# Antibody Fv variants against an archaeal DUF5615 domain-containing protein

Target, a DUF5615 domain-containing protein from Archaea: MRPLYCDESIWIPVADGLRRRGWTIHTTRGESMLGAPDREQLAFAVDNDWVLVTFDDDFLSLVESEQLEHSGIIYVRQAGRDIGDVVKAVDAHLETRSPDDRDIAYC

Starting Fv, with heavy and light chains each numbered sequentially: VH: EVQLVQSGAEVKKPGASVKVSCKASGYTFTNSVMHWVRQAPGQGLEWIGGIFLLDDETKYRRKFQGRVTMTADTSTSTVYMELSSLRSEDTAVYYCTRSFSGSFRVAFDYWGQGTLVTVSS VL: DVQVTQSPSSLSASVGDRVTITCRSSQSLDDGDGYNDLSWYLHKPGKAPQLLIYGASYRASGVPDRFSGSGSGTDFTLTISSLQPEDFATYYCLQSYEIPATFGQGTKVEIK

All structures here are modelled, so every effect on binding is a prediction and not a measurement.

## 1. Heavy S101D and R105K

After heavy S101D and R105K, the predicted affinity for the target is far lower than that of the starting Fv, which remains the parent sequence. In the parent's CDR-H3, S101 rests against target W11 and hydrogen-bonds to the backbone of target R81, while R105 forms a salt bridge with target D82. The variant has no reliable pose. Aspartate may bring an unwelcome negative charge near D82, and lysine may not reproduce arginine's geometry, but the two effects cannot be separated.

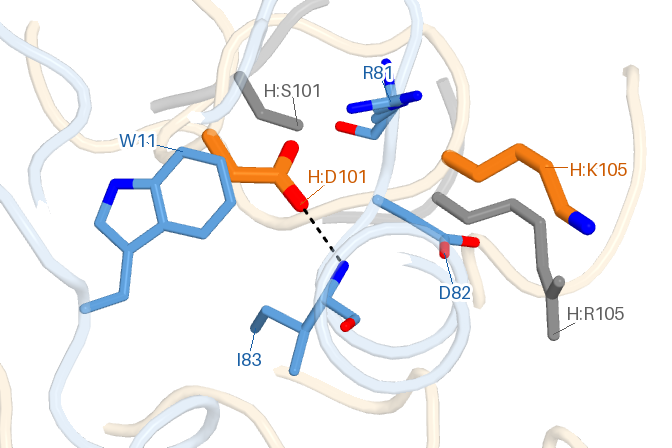
Heavy S101D and R105K beside target W11, R81, D82 and I83, with old side chains gray, new ones orange and target residues blue. Only one of the repeated predictions is pictured each time, with dashes for its possible hydrogen bonds; the text counts only contacts that most of the models share.

## 2. Heavy S103Y

Next to the parent sequence, the heavy S103Y variant is predicted to bind far worse, and it is dropped. Serine at this CDR-H3 position sits against D82 in a target loop, whereas with tyrosine the complex cannot be placed with confidence. Since the edit stands alone, the loss belongs to this position, probably because there is too little room for a ring.

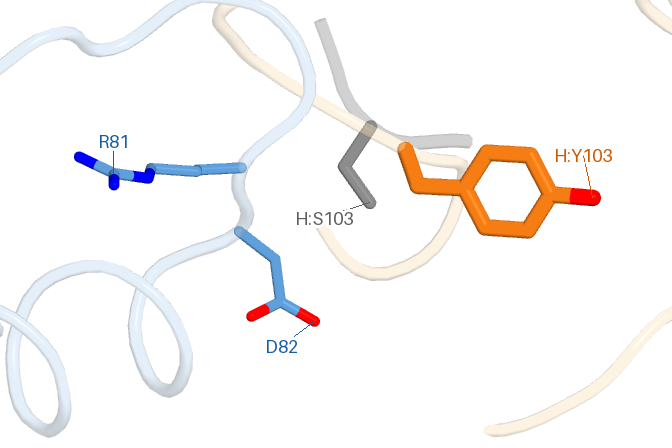
Heavy S103Y beside target R81 and D82.

## 3. Heavy S101F and S103F, light A101Y

Due to heavy S101F and S103F with light A101Y, the modelled interaction is severely undermined, and the parent stays. Phenylalanines replace the serines that meet target W11, R81 and D82, and tyrosine replaces a CDR-L3 alanine with no lasting target contact. No dependable binding mode emerges. Crowding at heavy 103 would agree with variant 2, although any of the three rings could contribute.

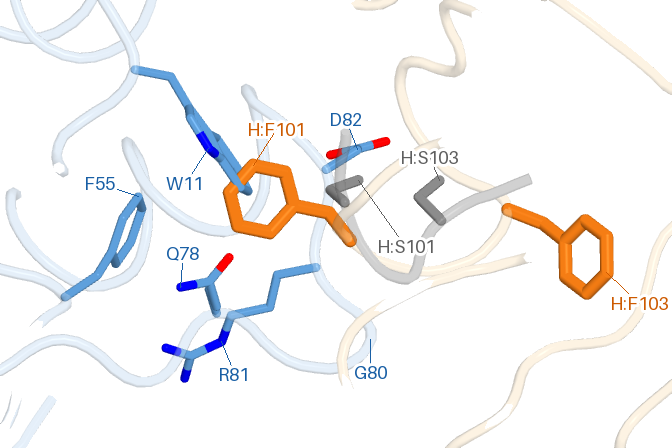
Heavy S101F and S103F overlaid on the parent's pose, with target W11, F55, Q78, G80, R81 and D82.

## 4. Light D33G and Y35F

The binder with light D33G and Y35F is a far weaker predicted hit than the parent sequence and is set aside. In the parent's CDR-L1, D33 forms a salt bridge with target R21 and a backbone hydrogen bond to target R20, while Y35 lies against target P13 and I83. The variant's pose is uncertain. Glycine removes the charge and may loosen the loop, and phenylalanine removes a hydroxyl. Either could be costly.

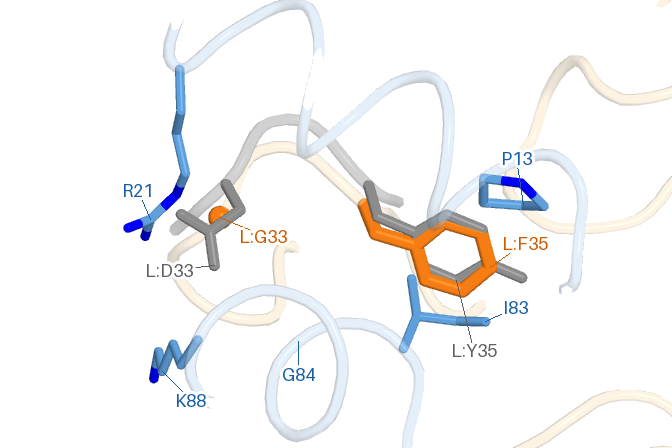
Light D33G and Y35F with target P13, R21, I83, G84 and K88.

## 5. Light D33Y

Light D33Y yields a binder expected to grip the target more firmly than the parent sequence, and it becomes the new parent. Tyrosine keeps the backbone hydrogen bond to target R20 and trades the R21 salt bridge for packing against G84, V87 and K88 on a target helix. Elsewhere, light D31 gains a hydrogen bond to the backbone of target G84, and heavy N31 loses its packing against target Q78. Covering this helical surface with a ring appears to be worth more than the charge pair, which has to compete with water.

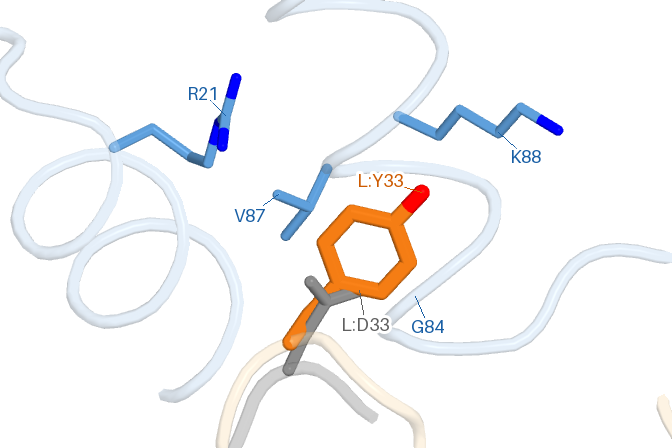
Light D33Y with target R21, G84, V87 and K88.

## 6. Light Y35D

After light Y35D, the computed affinity is far lower than the parent's, so the edit is not kept. Tyrosine covers target P13 and I83, both nonpolar helix residues, while the aspartate variant finds no convincing pose. A short, charged side chain probably fails to cover this patch and is costly to strip of water.

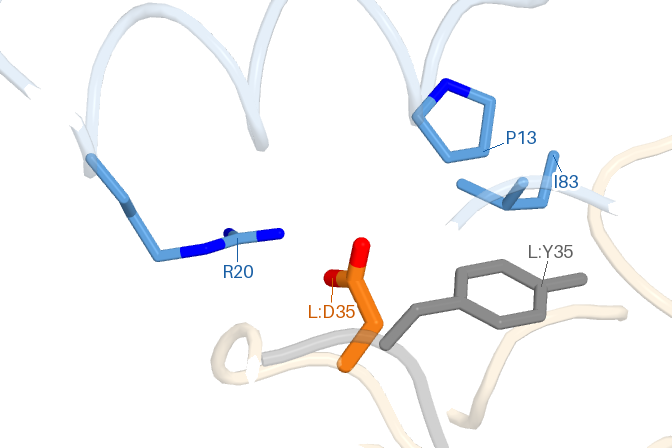
Light Y35D overlaid on the parent's pose, with target P13, R20 and I83.

## 7. Heavy G102S and R105T, light D37S

Next to the parent sequence, the variant with heavy G102S, heavy R105T and light D37S is predicted to bind better, and all three edits are carried forward. Heavy G102 only grazes target G80. Serine there packs against target A79, hydrogen-bonds to the backbone of Q78 and G80, and pairs with G80 through its own backbone. Heavy T105 replaces the salt bridge to target D82 with a hydrogen bond. Light 37 has no persistent target contact in either form.

Heavy F52 also gains packing against target A79, while heavy S101 loses its bond to the target R81 backbone. A closer fit along the target loop plausibly explains the gain, but no edit is tested alone.

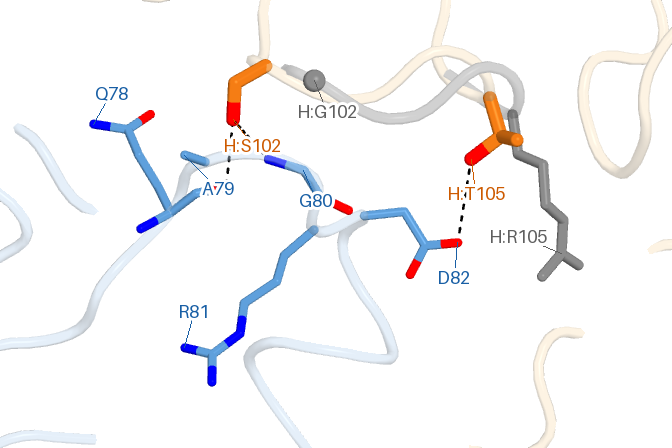
Heavy G102S and R105T with target Q78, A79, G80, R81 and D82.

## 8. Heavy F52L, light Y35F

Due to heavy F52L and light Y35F, the predicted interaction is undermined, and the parent is retained. In CDR-H2, F52 leans on target A79, a contact that leucine does not sustain. Light F35 still covers target P13 and I83 as tyrosine does. The lost heavy-chain packing is the visible explanation, though a cost from the missing hydroxyl cannot be excluded.

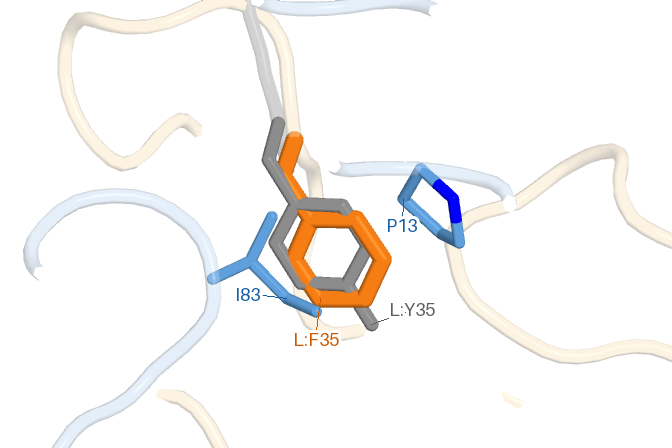
Light Y35F with target P13 and I83.

## 9. Heavy N31D and S103F, light Y33D

With heavy N31D, heavy S103F and light Y33D, the binder is a far weaker predicted hit than the parent sequence and is not kept. Light D33 recovers the salt bridge to target R21 but gives up the packing against G84, V87 and K88. Heavy F103 loses serine's contacts with target R81 and D82, while heavy 31, in CDR-H1, stays at the fringe of the interface. The pose shifts, and heavy S102 loses its hydrogen bonds to target Q78 and G80. Variants 2 and 5 suggest that both S103F and Y33D contribute.

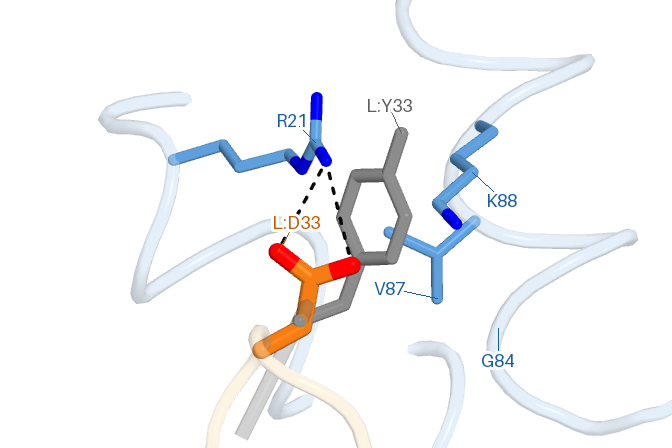
Light Y33D with target R21, G84, V87 and K88.

## 10. Heavy S102R, light Y33K

Heavy S102R with light Y33K yields a binder modelled to grip far less firmly than the parent sequence, which stays in place. The edits replace the serine bonded to target Q78 and G80 and the ring lying on target G84, V87 and K88. No trustworthy pose results. Arginine may be too long to fit against the loop, and lysine may be repelled by target R20, R21 and K88.

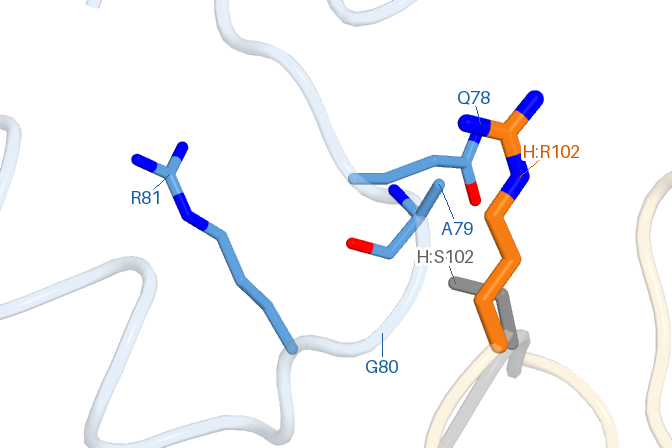
Heavy S102R overlaid on the parent's pose, with target Q78, A79, G80 and R81.

## 11. Heavy T105L, light Y35I and Y54H

After heavy T105L with light Y35I and Y54H, the expected affinity is far lower, and the parent is unchanged. Leucine cannot make threonine's hydrogen bond to target D82. Isoleucine removes the flat ring over target P13 and I83, and histidine puts a smaller, more polar ring where framework Y54 meets P13. Each change could hurt, but the variant's placement is too uncertain to show which does.

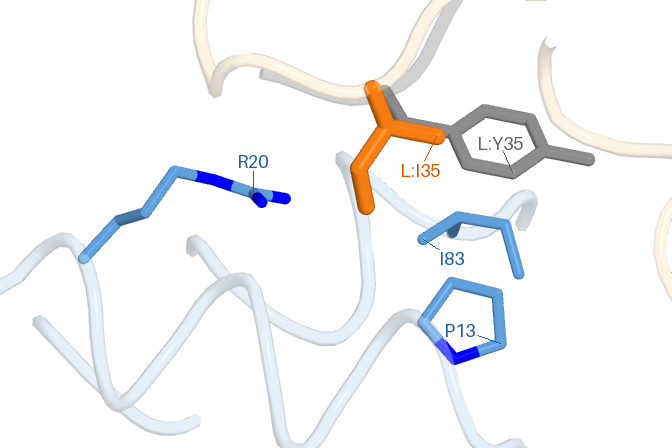
Light Y35I overlaid on the parent's pose, with target P13, R20 and I83.

## 12. Light Y54H and Y58N

Next to the parent sequence, the light Y54H and Y58N variant is predicted to bind far worse and is discarded. Both tyrosines touch target P13, and Y58, in CDR-L2, also packs against target I12 and D16 and hydrogen-bonds to D16. The variant lacks a well-defined pose. Its smaller side chains can still form hydrogen bonds, but probably lack the reach and nonpolar surface that this helix calls for.

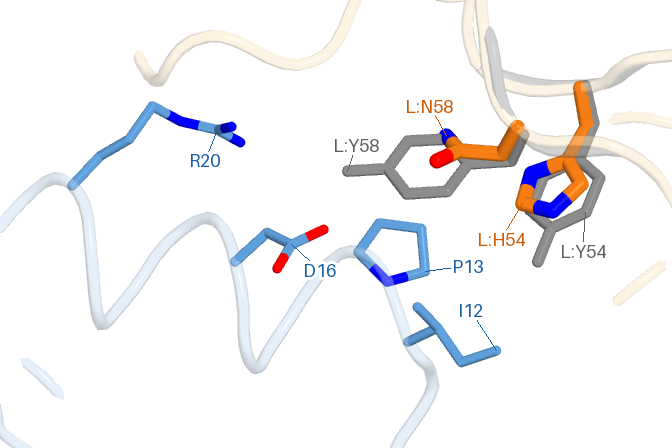
Light Y54H and Y58N overlaid on the parent's pose, with target I12, P13, D16 and R20.

## 13. Heavy V106G, light Y58W

Due to heavy V106G and light Y58W, the computed interaction is badly undermined, and this variant is dropped. Heavy V106, in CDR-H3, only brushes target D82 and I83, whereas light Y58 is closely engaged with target I12, P13 and D16. The new contacts cannot be assigned reliably. Tryptophan is bulkier than tyrosine and has no hydroxyl to offer D16, which makes it the likelier cause, though glycine could also alter the heavy loop.

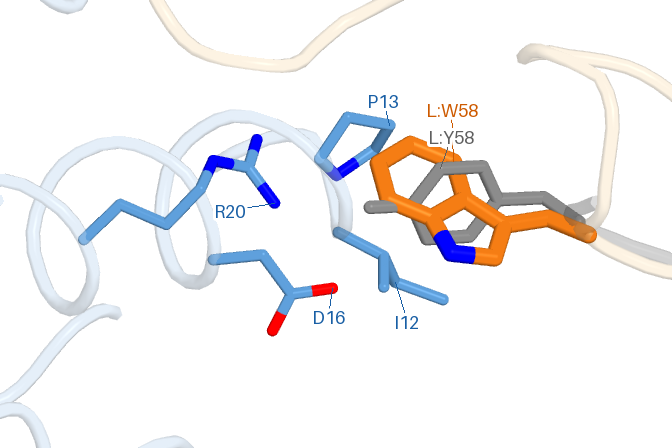
Light Y58W overlaid on the parent's pose, with target I12, P13, D16 and R20.

## 14. Heavy S101V, light Y54W

The binder with heavy S101V and light Y54W is a far weaker predicted hit than the parent sequence, so neither edit is kept. In the parent, heavy S101 meets target W11 and light Y54 meets target P13. The variant has no secure pose. Valine's branch next to the backbone or tryptophan's larger ring may fit poorly, but the contacts do not settle the cause.

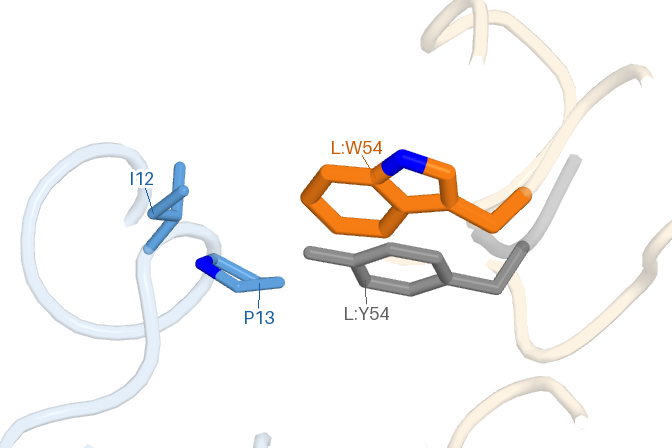
Light Y54W with target I12 and P13.

## 15. Heavy S101P and V106G

Heavy S101P with V106G yields a binder predicted to grip more firmly than the parent sequence, and both edits enter the new parent. Proline keeps the contact with target W11 and extends it to D82 and I83, while G106 gives up valine's faint contact with those two residues. Heavy S103 gains packing against target G80, and light Y33 against target R21. Heavy S102 loses its side-chain hydrogen bonds to target Q78 and G80 but keeps the backbone pairing.

Proline may supply compact packing and a fixed loop shape that aspartate, phenylalanine and valine do not, although the credit cannot be divided between the edits. That V106G is tolerated here also points toward light Y58W as the trouble in variant 13.

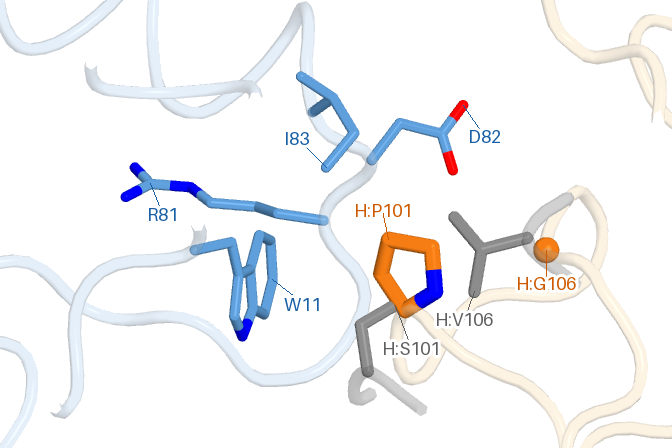
Heavy S101P and V106G with target W11, R81, D82 and I83.

## 16. Heavy L54M, light Y54K

After heavy L54M and light Y54K, the predicted affinity is far lower, and the parent stands. Heavy L54, in CDR-H2, only skims target A79, while light Y54 rests on target P13. The variant cannot be positioned with confidence. Methionine is a conservative change at a marginal contact, so exchanging the ring on P13 for a flexible, charged chain is the more probable cause.

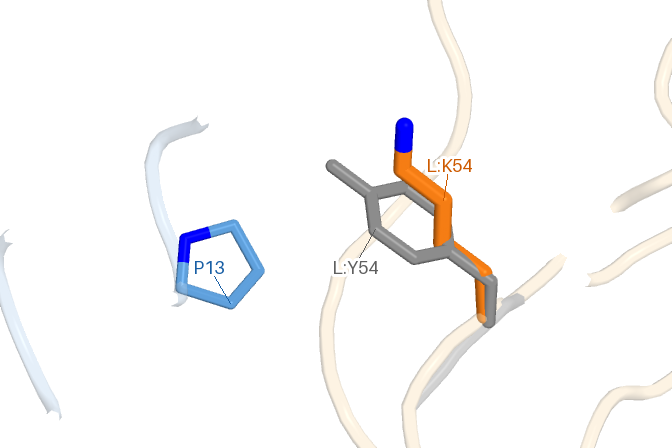
Light Y54K overlaid on the parent's pose, with target P13.

## 17. Light D31Y, G34Q and Y58R

Next to the parent sequence, the variant with light D31Y, G34Q and Y58R is expected to bind far worse and is not carried forward. In the parent, D31 hydrogen-bonds to the backbone of target G84, G34 lies just within reach of target R20, and Y58 covers target I12, P13 and D16. No credible pose remains. Arginine could in principle pair with D16, but any such benefit seems outweighed by the lost ring, the added bulk in CDR-L1, or both.

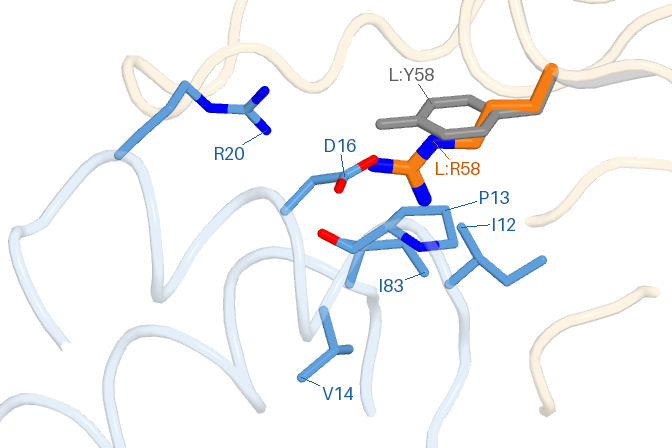
Light Y58R overlaid on the parent's pose, with target I12, P13, V14, D16, R20 and I83.

## Final design

Variant 15 is the best overall, with a confidently modelled interface and far better predicted binding than the starting Fv. It carries heavy S101P, G102S, R105T and V106G, with light D33Y and D37S.

Final Fv: VH: EVQLVQSGAEVKKPGASVKVSCKASGYTFTNSVMHWVRQAPGQGLEWIGGIFLLDDETKYRRKFQGRVTMTADTSTSTVYMELSSLRSEDTAVYYCTRSFPSSFTGAFDYWGQGTLVTVSS VL: DVQVTQSPSSLSASVGDRVTITCRSSQSLDDGYGYNSLSWYLHKPGKAPQLLIYGASYRASGVPDRFSGSGSGTDFTLTISSLQPEDFATYYCLQSYEIPATFGQGTKVEIK

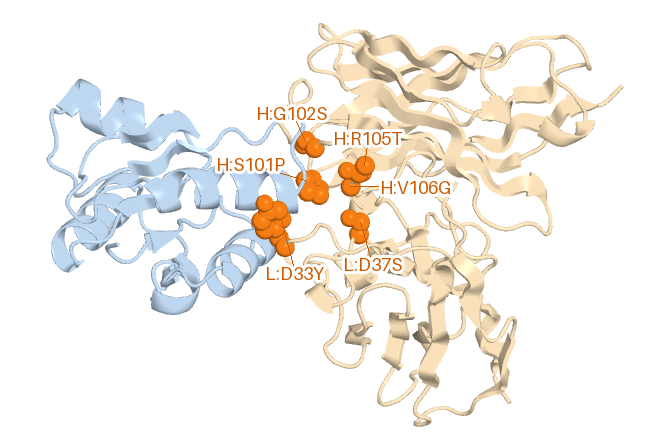
The whole final complex, with the target pale blue, the binder pale orange and side chains that differ from the start as orange spheres.

## What this target wants from a binder

On the target's helices, the predictions favor light-chain tyrosines. Light Y35, Y54 and Y58 gather around target P13, with Y35 also reaching I83 and Y58 hydrogen-bonding to D16. Light Y33 covers target R21, V87 and K88, and is preferred to a salt-bridging aspartate in the only gain traced to a single edit. Beside it, light D31 bonds to the backbone of target G84.

Along the target's loop from A79 to D82, the predictions favor compact CDR-H3 residues: proline at heavy 101 against target W11, D82 and I83, serine at heavy 102 for backbone pairing with target G80, and small hydroxyl side chains at heavy 103 and 105 for target D82. Aromatic residues flank them, with heavy F52 on target A79 and G80, and heavy F100, which is never varied, on target W11.

The clearest things to avoid are a bulky ring at heavy 103 and aspartate at light 35. Every variant that replaces light Y35, Y54 or Y58, even with another aromatic residue, is predicted to bind worse, as is the one with positive charges at heavy 102 and light 33. Most of that evidence comes from combined edits, so it is less certain for any one position.